Tuning an antibody against a carrier domain-containing protein

The starting design is an antibody Fv whose heavy chain (HC) and light chain (LC) sit across helices and loops of a carrier domain-containing protein from Eubacteriales.

Starting design: VH: EVQLQQSGAEIVRSGASVKLSCAASGFTVTKYSMHWVKQRPEQGLEWIGWINPKYGNTAYAPKFQGKATMTADTSSNTAYLQLSRLTSEDTAVYFCNGRIYSPGGELSNYWGQGTTLTVSS VL: DVLMTQTPLSLPVSLGDQASISCRSSQSLFHWRRSRPLEWYLQKPGQSPKLLIYKVSNRYSGVPDRFSGSGSGTDFTLKISRVEAEDLGVYYCFQSRPGQRTFGGGTKLEIK

Target, possibly one domain of the protein: MKEITKEEILEIVNSVQGVEVTINQCDDNLLELGLDSIKFIQIIVSLEETFECEIPDEKLLLTEMNSISKMLEVIQLAVSESNKSTFESSDI

Modelled complex:
């Protein structure tokens, strides 16, 4: 399985209207770069759709996901969790 | 301009395996989640699973665990569906489907033309 | 797994009629931060399915505005305001939550 990169996270973050972050800012606090809560949620949804994962609500903390690097760590974990066996279907 | 071209019809003996292909043109498969769908004669659509060709993660519907194996070859821009231990229940049309959401939430959704698989005794 | 139940199985209509097709999921499809992952497809004989509606109510590119989707929670509806000959075929709902996806059983829209 190929590793998700900071550049891929960055591309998704920068695809949100009004957000411009450079690769040198991957550890910078995105709130201080102009990210607001609406844009944050848009980014999260785009990440989940792109990588086919669902981040648990309790992990959606701005203190835990306020940089490209932190987003990468959370997404890598969420993708790893999505590869586990699905629950089996039950008969009706 | 985006096209998913699926391999031609197959007739295969019961008990054998088959590998169906879905070649993309007009985009790279690494940009999309690739899904496979089964449709038996005069029946509804059944979702088999998806693969993310870039990262290799997959999910399968429980009915297809152990039956289907999805792979992708990024160098040939092609997704594959392998079906093992074929029975008459595997006689169907198989579709591939590429899906991606834009950052604005718009869906891109492309279908291959389908491959007919007939399993003979 | 999320089961999707469509009704009716067959819907005979006259051209120009309004048609309404229902889809019910066994679990809620709502999530607070996500658009609802419910889609509608039309399949004509010998063809691949065609996407009509995604995220409950968004029409796909090129889909006429006589098609509309609605619903909440577990109950979803596709409406066709004025049925045309090109609309005949089998309609499927599809839930697209990450992980497992499920089609409904289909509804055949046909001339009475």
């Amino acid at each position: 399985m190929k590793e998700i990169t900071k550049e891929e996270i960055l591309e998704i973050v920068n695809s949100v209207q009004g957000v411009e972050v450079t690769i040198n800012q991957c550890d910078d606090n995105l709130l201080e770069l102009g990210l607001d809560s609406i844009k944050f949620i848009q980014i999260i949804v785009s990440l989940e759709e792109t990588f086919e994962c669902e981040i648990p609500d309790e992990k959606l903390l701005l203190t835990e996901m306020n940089s490209i690097s932190k987003m990468l760590e959370v997404i890598q974990l969420a993708v790893s969790e999505s590869n586990k066996s699905t629950f089996e279907s039950s008969d009706i | 301009e985006v096209q998913l071209q699926q391999s031609g019809a197959e007739i295969v003996r019961s008990g054998a395996s088959v590998k169906l292909s879905c070649a993309a043109s007009g985009f790279t498969v690494t940009k999309y989640s690739m899904h496979w769908v089964k449709q038996r004669p005069e029946q509804g659509l059944e979702w088999i699973g998806w693969i993310n060709p870039k990262y290799g993660n997959t999910a399968y519907a429980p009915k297809f665990q152990g039956k289907a194996t999805m792979t992708a070859d990024t160098s040939s821009n092609t997704a594959y569906l392998q079906l093992s231990r074929l029975t008459s229940e595997d006689t169907a049309v198989y579709f591939c489907n590429g899906r991606i959401y834009s950052p604005g939430g718009e869906l891109s959704n492309y279908w291959g033309q389908g491959t007919t698989l007939t399993v003979s005794s | 797994d999320v089961l999707m139940t469509q009704t009716p199985l067959s819907l005979p209509v006259s051209l120009g009629d309004q048609a309404s097709i229902s889809c019910r999921s066994s679990q809620s499809l709502f999530h607070w931060r996500r658009s609802r992952p419910l889609e509608w497809y039309l399949q004509k004989p010998g063809q691949s399915p065609k996407l009509l509606i995604y995220k409950v109510s968004n029409r796909y590119s090129g889909v006429p505005d006589r098609f509309s989707g609605s619903g909440s929670g577990t109950d979803f509806t596709l409406k066709i305001s004025r049925v045309e000959a090109e609309d005949l075929g089998v309609y499927y709902c599809f839930q697209s939550r990450p992980g497992q996806r499920t089609f409904g059983g289909g509804t055949k829209l046909e001339i009475k």

Every structure and outcome here is computed, with nothing measured in a lab. Numbering runs sequentially along each chain and follows no antibody scheme.

At the outset, HC Lys54 and Tyr55 meet target Glu8, while HC Ser33, HC Trp50 and LC Arg101 surround target Glu52. HC Tyr101 and LC Lys55 engage target Glu49, LC Arg33 and Arg34 pair with target Glu48, and LC Trp32 rests on target Ile41 and Leu60. Each mutant is made from and compared with the parent, the best design so far.

1. Does the binder attach better after HC Gly56Glu/Thr58Ser? No, it is predicted to attach about as before. In CDR-H2, Glu56 lies against target Lys2 where glycine grazed Met1, and Ser58 turns a faint contact with target Asn83 into a backbone hydrogen bond. These additions seem to count for little, and the parent stays.

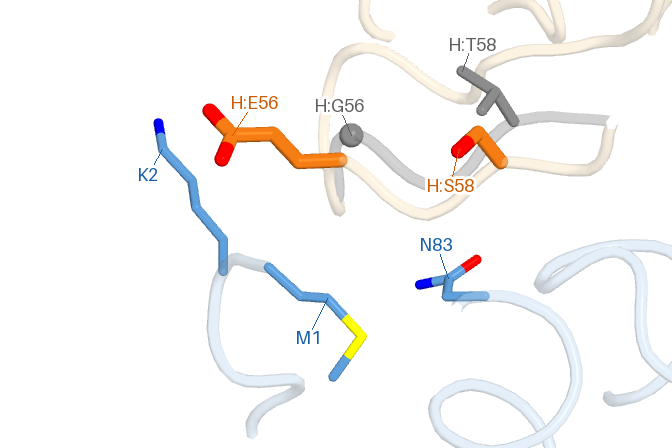
HC Gly56Glu/Thr58Ser beside target Met1, Lys2 and Asn83, with old side chains gray, new ones orange and target residues blue. Throughout, dashed lines are the polar contacts of just the one model drawn; the description keeps to bonds found in a majority of the models.

2. Could LC Gln100Arg weaken the interaction? That is unlikely; it is expected to stay similar. Neither side chain at this CDR-L3 position keeps a lasting contact with the target, so the added charge has no evident partner. The parent is unchanged.

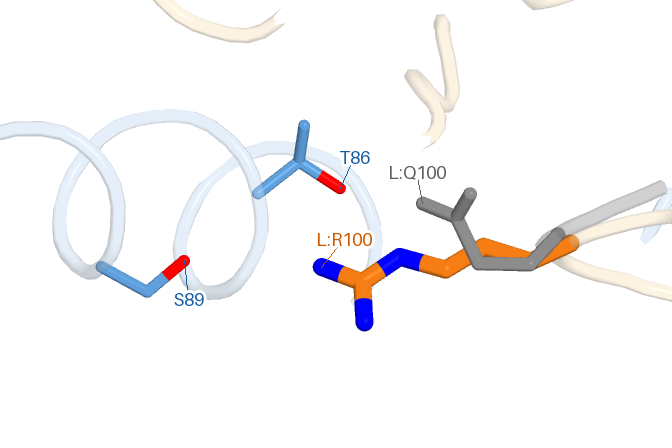
LC Gln100Arg with target Thr86 and Ser89.

3. Does HC Gly56Ala undermine what the parent already does well? No, in the prediction it keeps pace. Glycine only brushes target Met1, and alanine finds no regular partner. With glutamate also accommodated here, the position looks tolerant, and glycine stays.

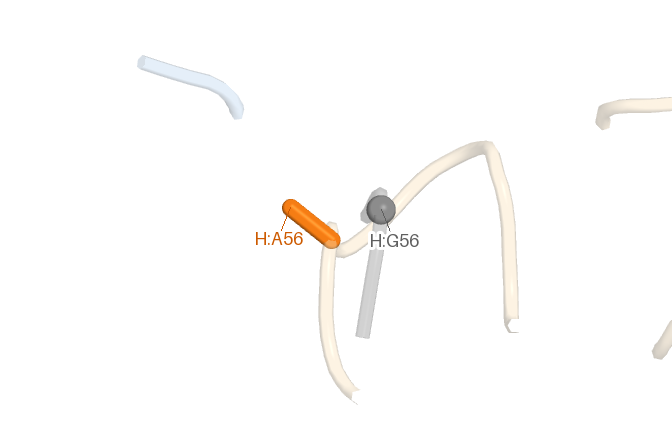
HC Gly56Ala, with no target residue near enough to draw.

4. Does HC Ser33Phe/Asn52Asp make the binder attach better? No, modelled attachment is about the same. In CDR-H1, Phe33 gives up serine's hydrogen bond to target Glu52 but lies against both Phe51 and Glu52. In CDR-H2, Asp52 loses asparagine's glancing contact with target Thr50 and Phe51. Gains and losses may cancel, and neither replacement is kept.

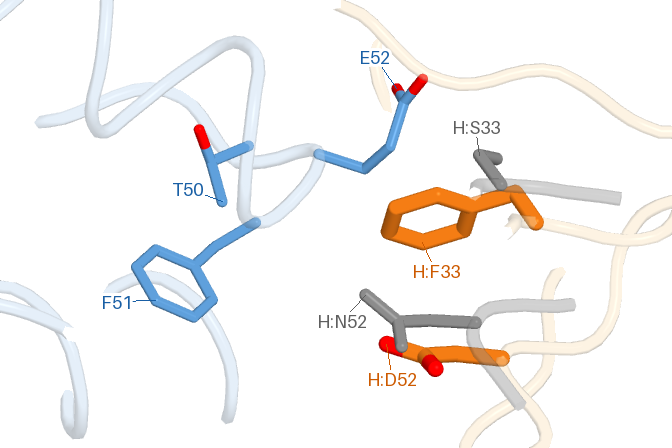
HC Ser33Phe/Asn52Asp with target Thr50, Phe51 and Glu52.

5. Could HC Ser33Glu/Thr58Ala weaken the interaction? Yes, it is predicted to. The mutant cannot be placed reliably on the target, so its contacts are unknown. In the parent, Ser33 hydrogen-bonds to target Glu52, while Thr58 hardly reaches the target. Repulsion between two glutamates is a plausible cause, though it is not tested alone. The parent stays.

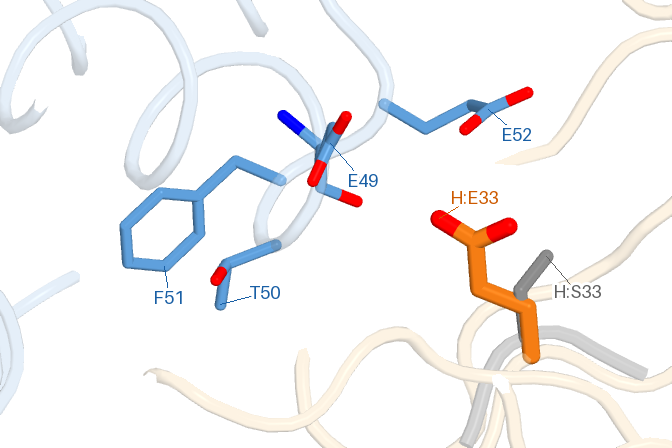
HC Ser33Glu with target Glu49, Thr50, Phe51 and Glu52.

6. Does HC Ser33Asp/Trp50Tyr undermine the parent's hold? Yes, the computed hold is weaker, and again no trustworthy arrangement emerges. Ser33 and CDR-H2's Trp50 both touch target Glu52 in the parent. An acid at HC position 33 now features in two setbacks, which suggests charge repulsion, although the smaller ring may also cost packing. Both replacements are dropped.

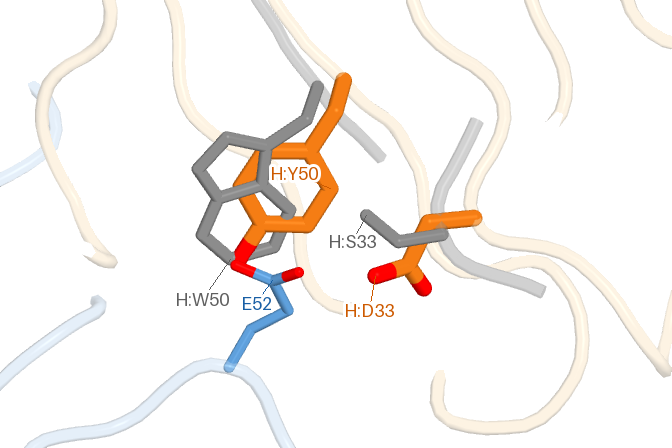
HC Ser33Asp/Trp50Tyr with target Glu52.

7. After HC Asn52Gln, does the binder attach better than before? Yes, it is predicted to attach better. Asparagine only skims target Thr50 and Phe51, whereas glutamine hydrogen-bonds to the Thr50 backbone and settles against target Phe51 and Glu52. One extra methylene probably brings the neutral amide within reach. This mutant becomes the parent.

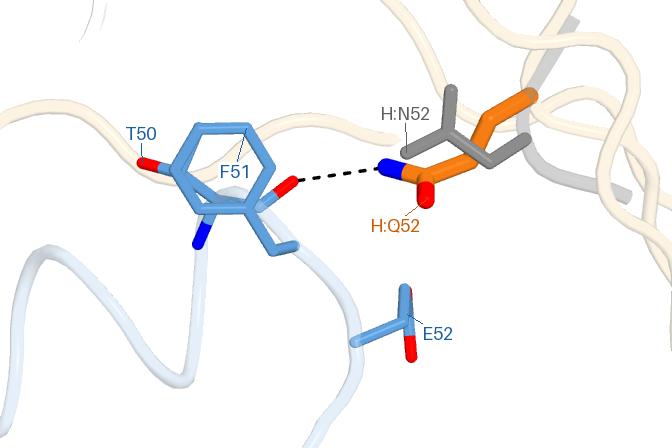
HC Asn52Gln with target Thr50, Phe51 and Glu52.

8. Could HC Tyr55Arg/LC Gln100Arg weaken the interaction? That is unlikely; the pair is expected to strengthen it greatly. In CDR-H2, Arg55 keeps the backbone hydrogen bond to target Lys2 and the contact with Phe51, and replaces tyrosine's hydrogen bond to target Glu8 with a salt bridge. LC Arg100 still has no steady partner. Since it made little difference in mutant 2, the salt bridge is the more visible explanation, but Arg55 is not tested alone. Both replacements go forward.

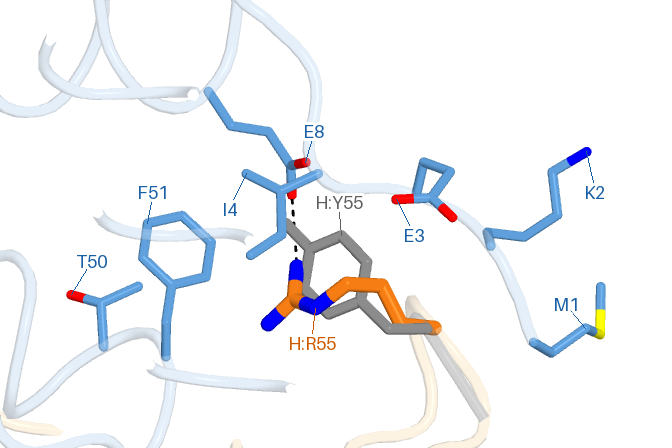
HC Tyr55Arg with target residues including Lys2, Ile4, Glu8 and Phe51.

9. Does LC Arg34Lys/Arg97Ser undermine what the parent does well? Yes, predicted binding is far worse. In this parent, CDR-L1's Arg34 forms salt bridges with target Glu48 and Glu54 and hydrogen-bonds to the Ile55 backbone. Lysine touches target Val45 but retains only the Glu48 bridge. In CDR-L3, Ser97 loses arginine's bridge to target Glu54. Stripping that acid of both positive partners probably explains much of the drop, and the arginines stay.

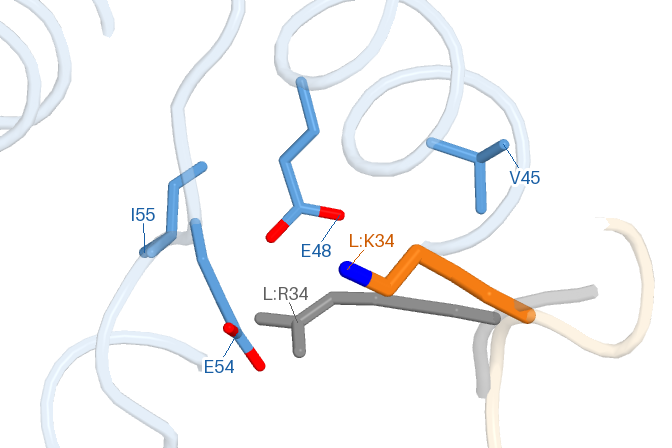
LC Arg34Lys with target Val45, Glu48, Glu54 and Ile55.

10. Is attachment better after LC Pro98Glu/Arg101Lys? No, the binder is modelled to attach far less well. In CDR-L3, Pro98 lies along target Glu52, Cys53 and Glu54, whereas Glu98 puts a negative charge beside Glu54. Lys101 scarcely reaches target Glu52, with which arginine formed a salt bridge, and LC Gly99 loses its backbone hydrogen bond to that residue. Repulsion and lost pairing may both contribute. The parent stands.

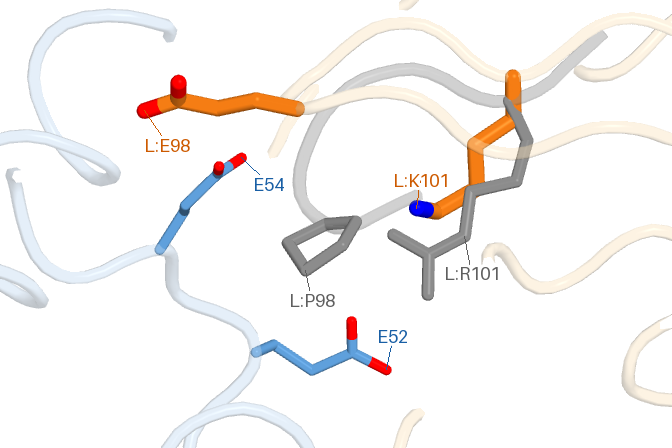
LC Pro98Glu/Arg101Lys with target Glu52 and Glu54, the old binder laid onto the new pose.

11. Could LC Arg100Thr weaken the interaction? Yes, the prediction is a weaker one. Neither residue holds a stable contact with the target, so contacts do not explain this. An effect on loop shape or overall charge is possible, though glutamine and arginine fared alike in the starting design. Arg100 stays.

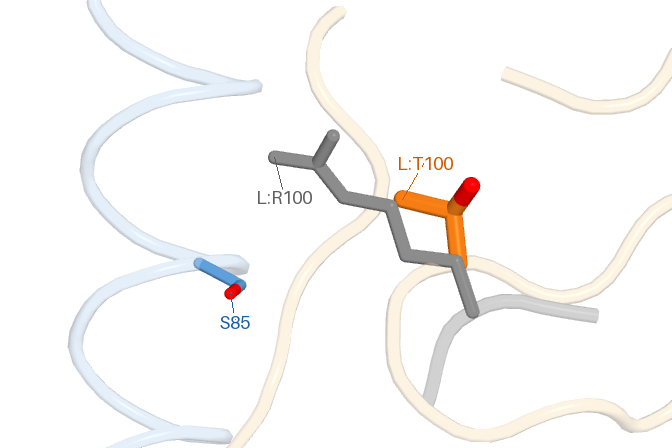
LC Arg100Thr with target Ser85.

12. Does HC Tyr101Phe undermine the parent's fit? No, it is computed to keep pace. Either ring at this CDR-H3 position rests against target Glu49, which suggests that the hydroxyl adds little. The parent keeps its tyrosine.

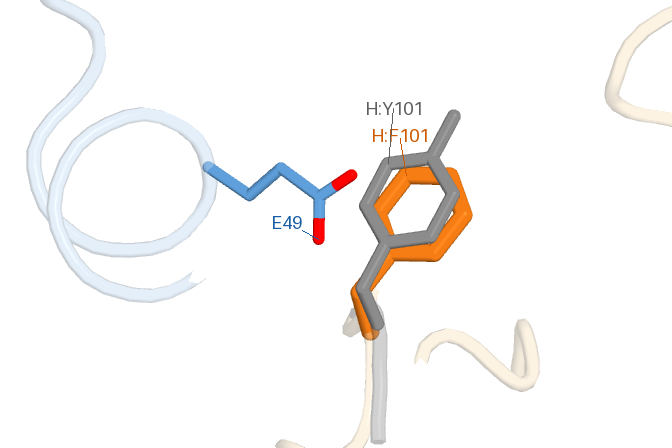
HC Tyr101Phe with target Glu49.

13. Does the binder attach better with HC Lys54Arg/LC Pro37Tyr? Yes, predicted attachment improves. In this parent, CDR-H2's Lys54 merely leans on target Glu8, and arginine adds a salt bridge. In CDR-L1, Tyr37 lies against target Glu49 and hydrogen-bonds to it, where proline had no lasting contact. HC Lys31 also gains a bridge to target Glu11. Either replacement could be responsible, and both enter the parent.

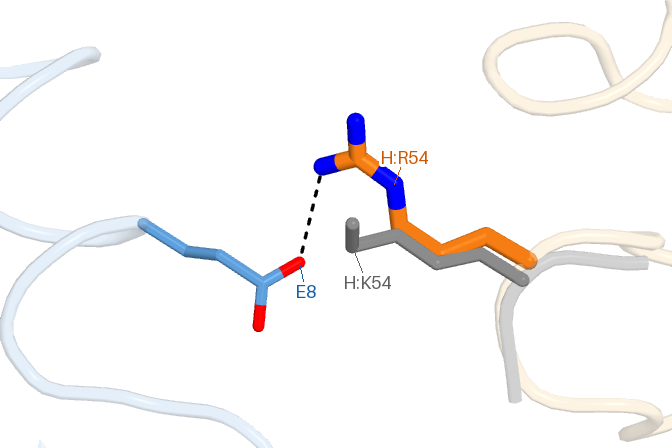
HC Lys54Arg with target Glu8.

14. Could HC Pro103Arg/LC Tyr37Trp weaken the interaction? Yes, it is expected to. In CDR-H3, Arg103 keeps proline's contact with target Ser15 and adds a hydrogen bond. Trp37, however, loses tyrosine's hydrogen bond to target Glu49 and lies against Glu54 instead. The bridges from HC Lys31 to target Glu11 and from LC Arg33 to target Glu48 also vanish. The bulkier side chains may shift the fit, and neither is kept.

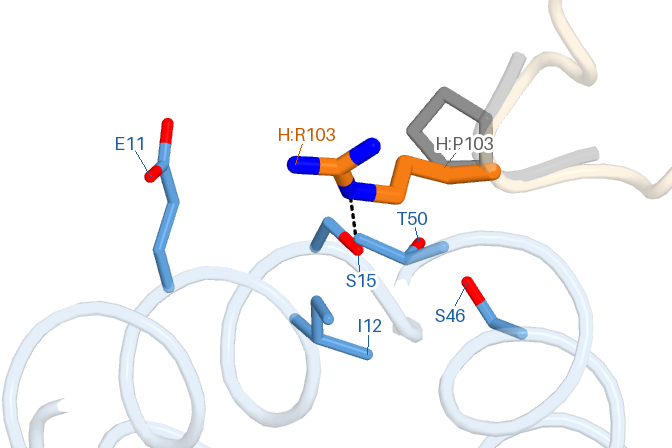
HC Pro103Arg with target Glu11, Ile12, Ser15, Ser46 and Thr50.

15. Does HC Val29Ile/Arg54Gly undermine what the parent does well? No, it is predicted to keep pace. Position 29 in CDR-H1 makes no regular target contact either way. Gly54 gives up the bridge to target Glu8 and only grazes Lys2, so that bridge looks dispensable, perhaps because HC Arg55 also pairs with Glu8. This hints that LC Tyr37 matters more in mutant 13, without proving it. The parent stays.

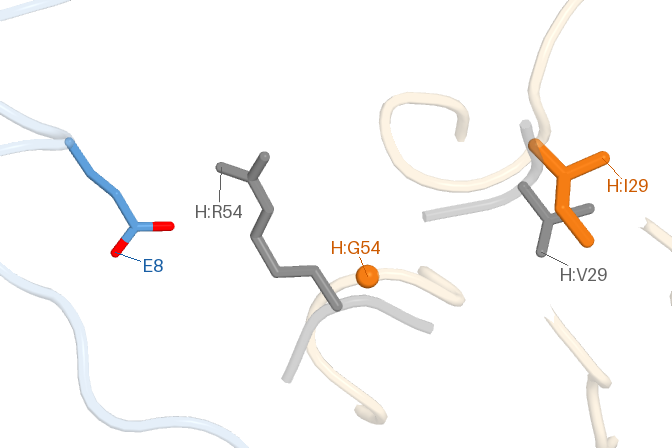
HC Val29Ile/Arg54Gly with target Glu8.

The best design overall is mutant 13, which carries HC Asn52Gln/Lys54Arg/Tyr55Arg and LC Pro37Tyr/Gln100Arg. It is predicted to bind far better than the start, and its interface is modelled with confidence.

Final design: VH: EVQLQQSGAEIVRSGASVKLSCAASGFTVTKYSMHWVKQRPEQGLEWIGWIQPRRGNTAYAPKFQGKATMTADTSSNTAYLQLSRLTSEDTAVYFCNGRIYSPGGELSNYWGQGTTLTVSS VL: DVLMTQTPLSLPVSLGDQASISCRSSQSLFHWRRSRYLEWYLQKPGQSPKLLIYKVSNRYSGVPDRFSGSGSGTDFTLKISRVEAEDLGVYYCFQSRPGRRTFGGGTKLEIK

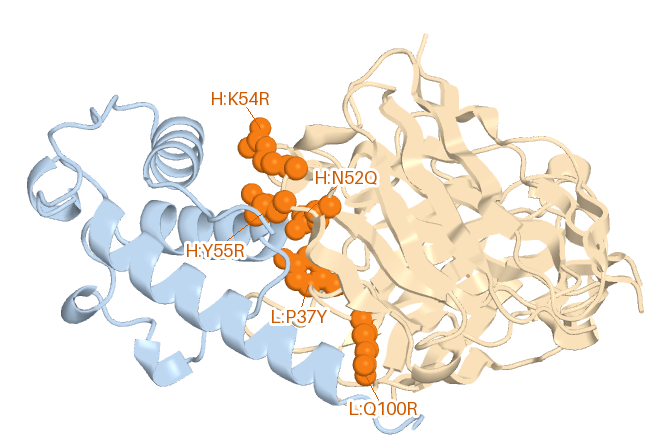
The whole final complex, with the target pale blue, the binder pale orange and side chains that differ from the start as orange spheres.

Against this acidic surface, the predictions favor long, positive side chains that reach particular carboxylates: HC Arg55 for target Glu8, LC Arg33 for target Glu48 and Asp57, LC Arg34 and Arg97 around target Glu54, and LC Arg101 for target Glu52. They also favor neutral hydrogen-bond donors of suitable length, namely HC Gln52 for the target Thr50 backbone and probably LC Tyr37 for target Glu49. Rings supply packing at HC Trp50, LC Trp32, LC Pro98 and HC position 101, where tyrosine and phenylalanine serve alike. LC position 100 prefers arginine to threonine for no visible reason, while HC positions 54 and 56 appear tolerant.

The predictions argue against acids at HC position 33 or LC position 98, next to target glutamates, and against assuming that lysine can stand in for arginine at LC positions 34 and 101. They also disfavor combining HC Arg103 with LC Trp37. Each of these warnings comes from paired replacements, so the blame on any one residue remains an inference.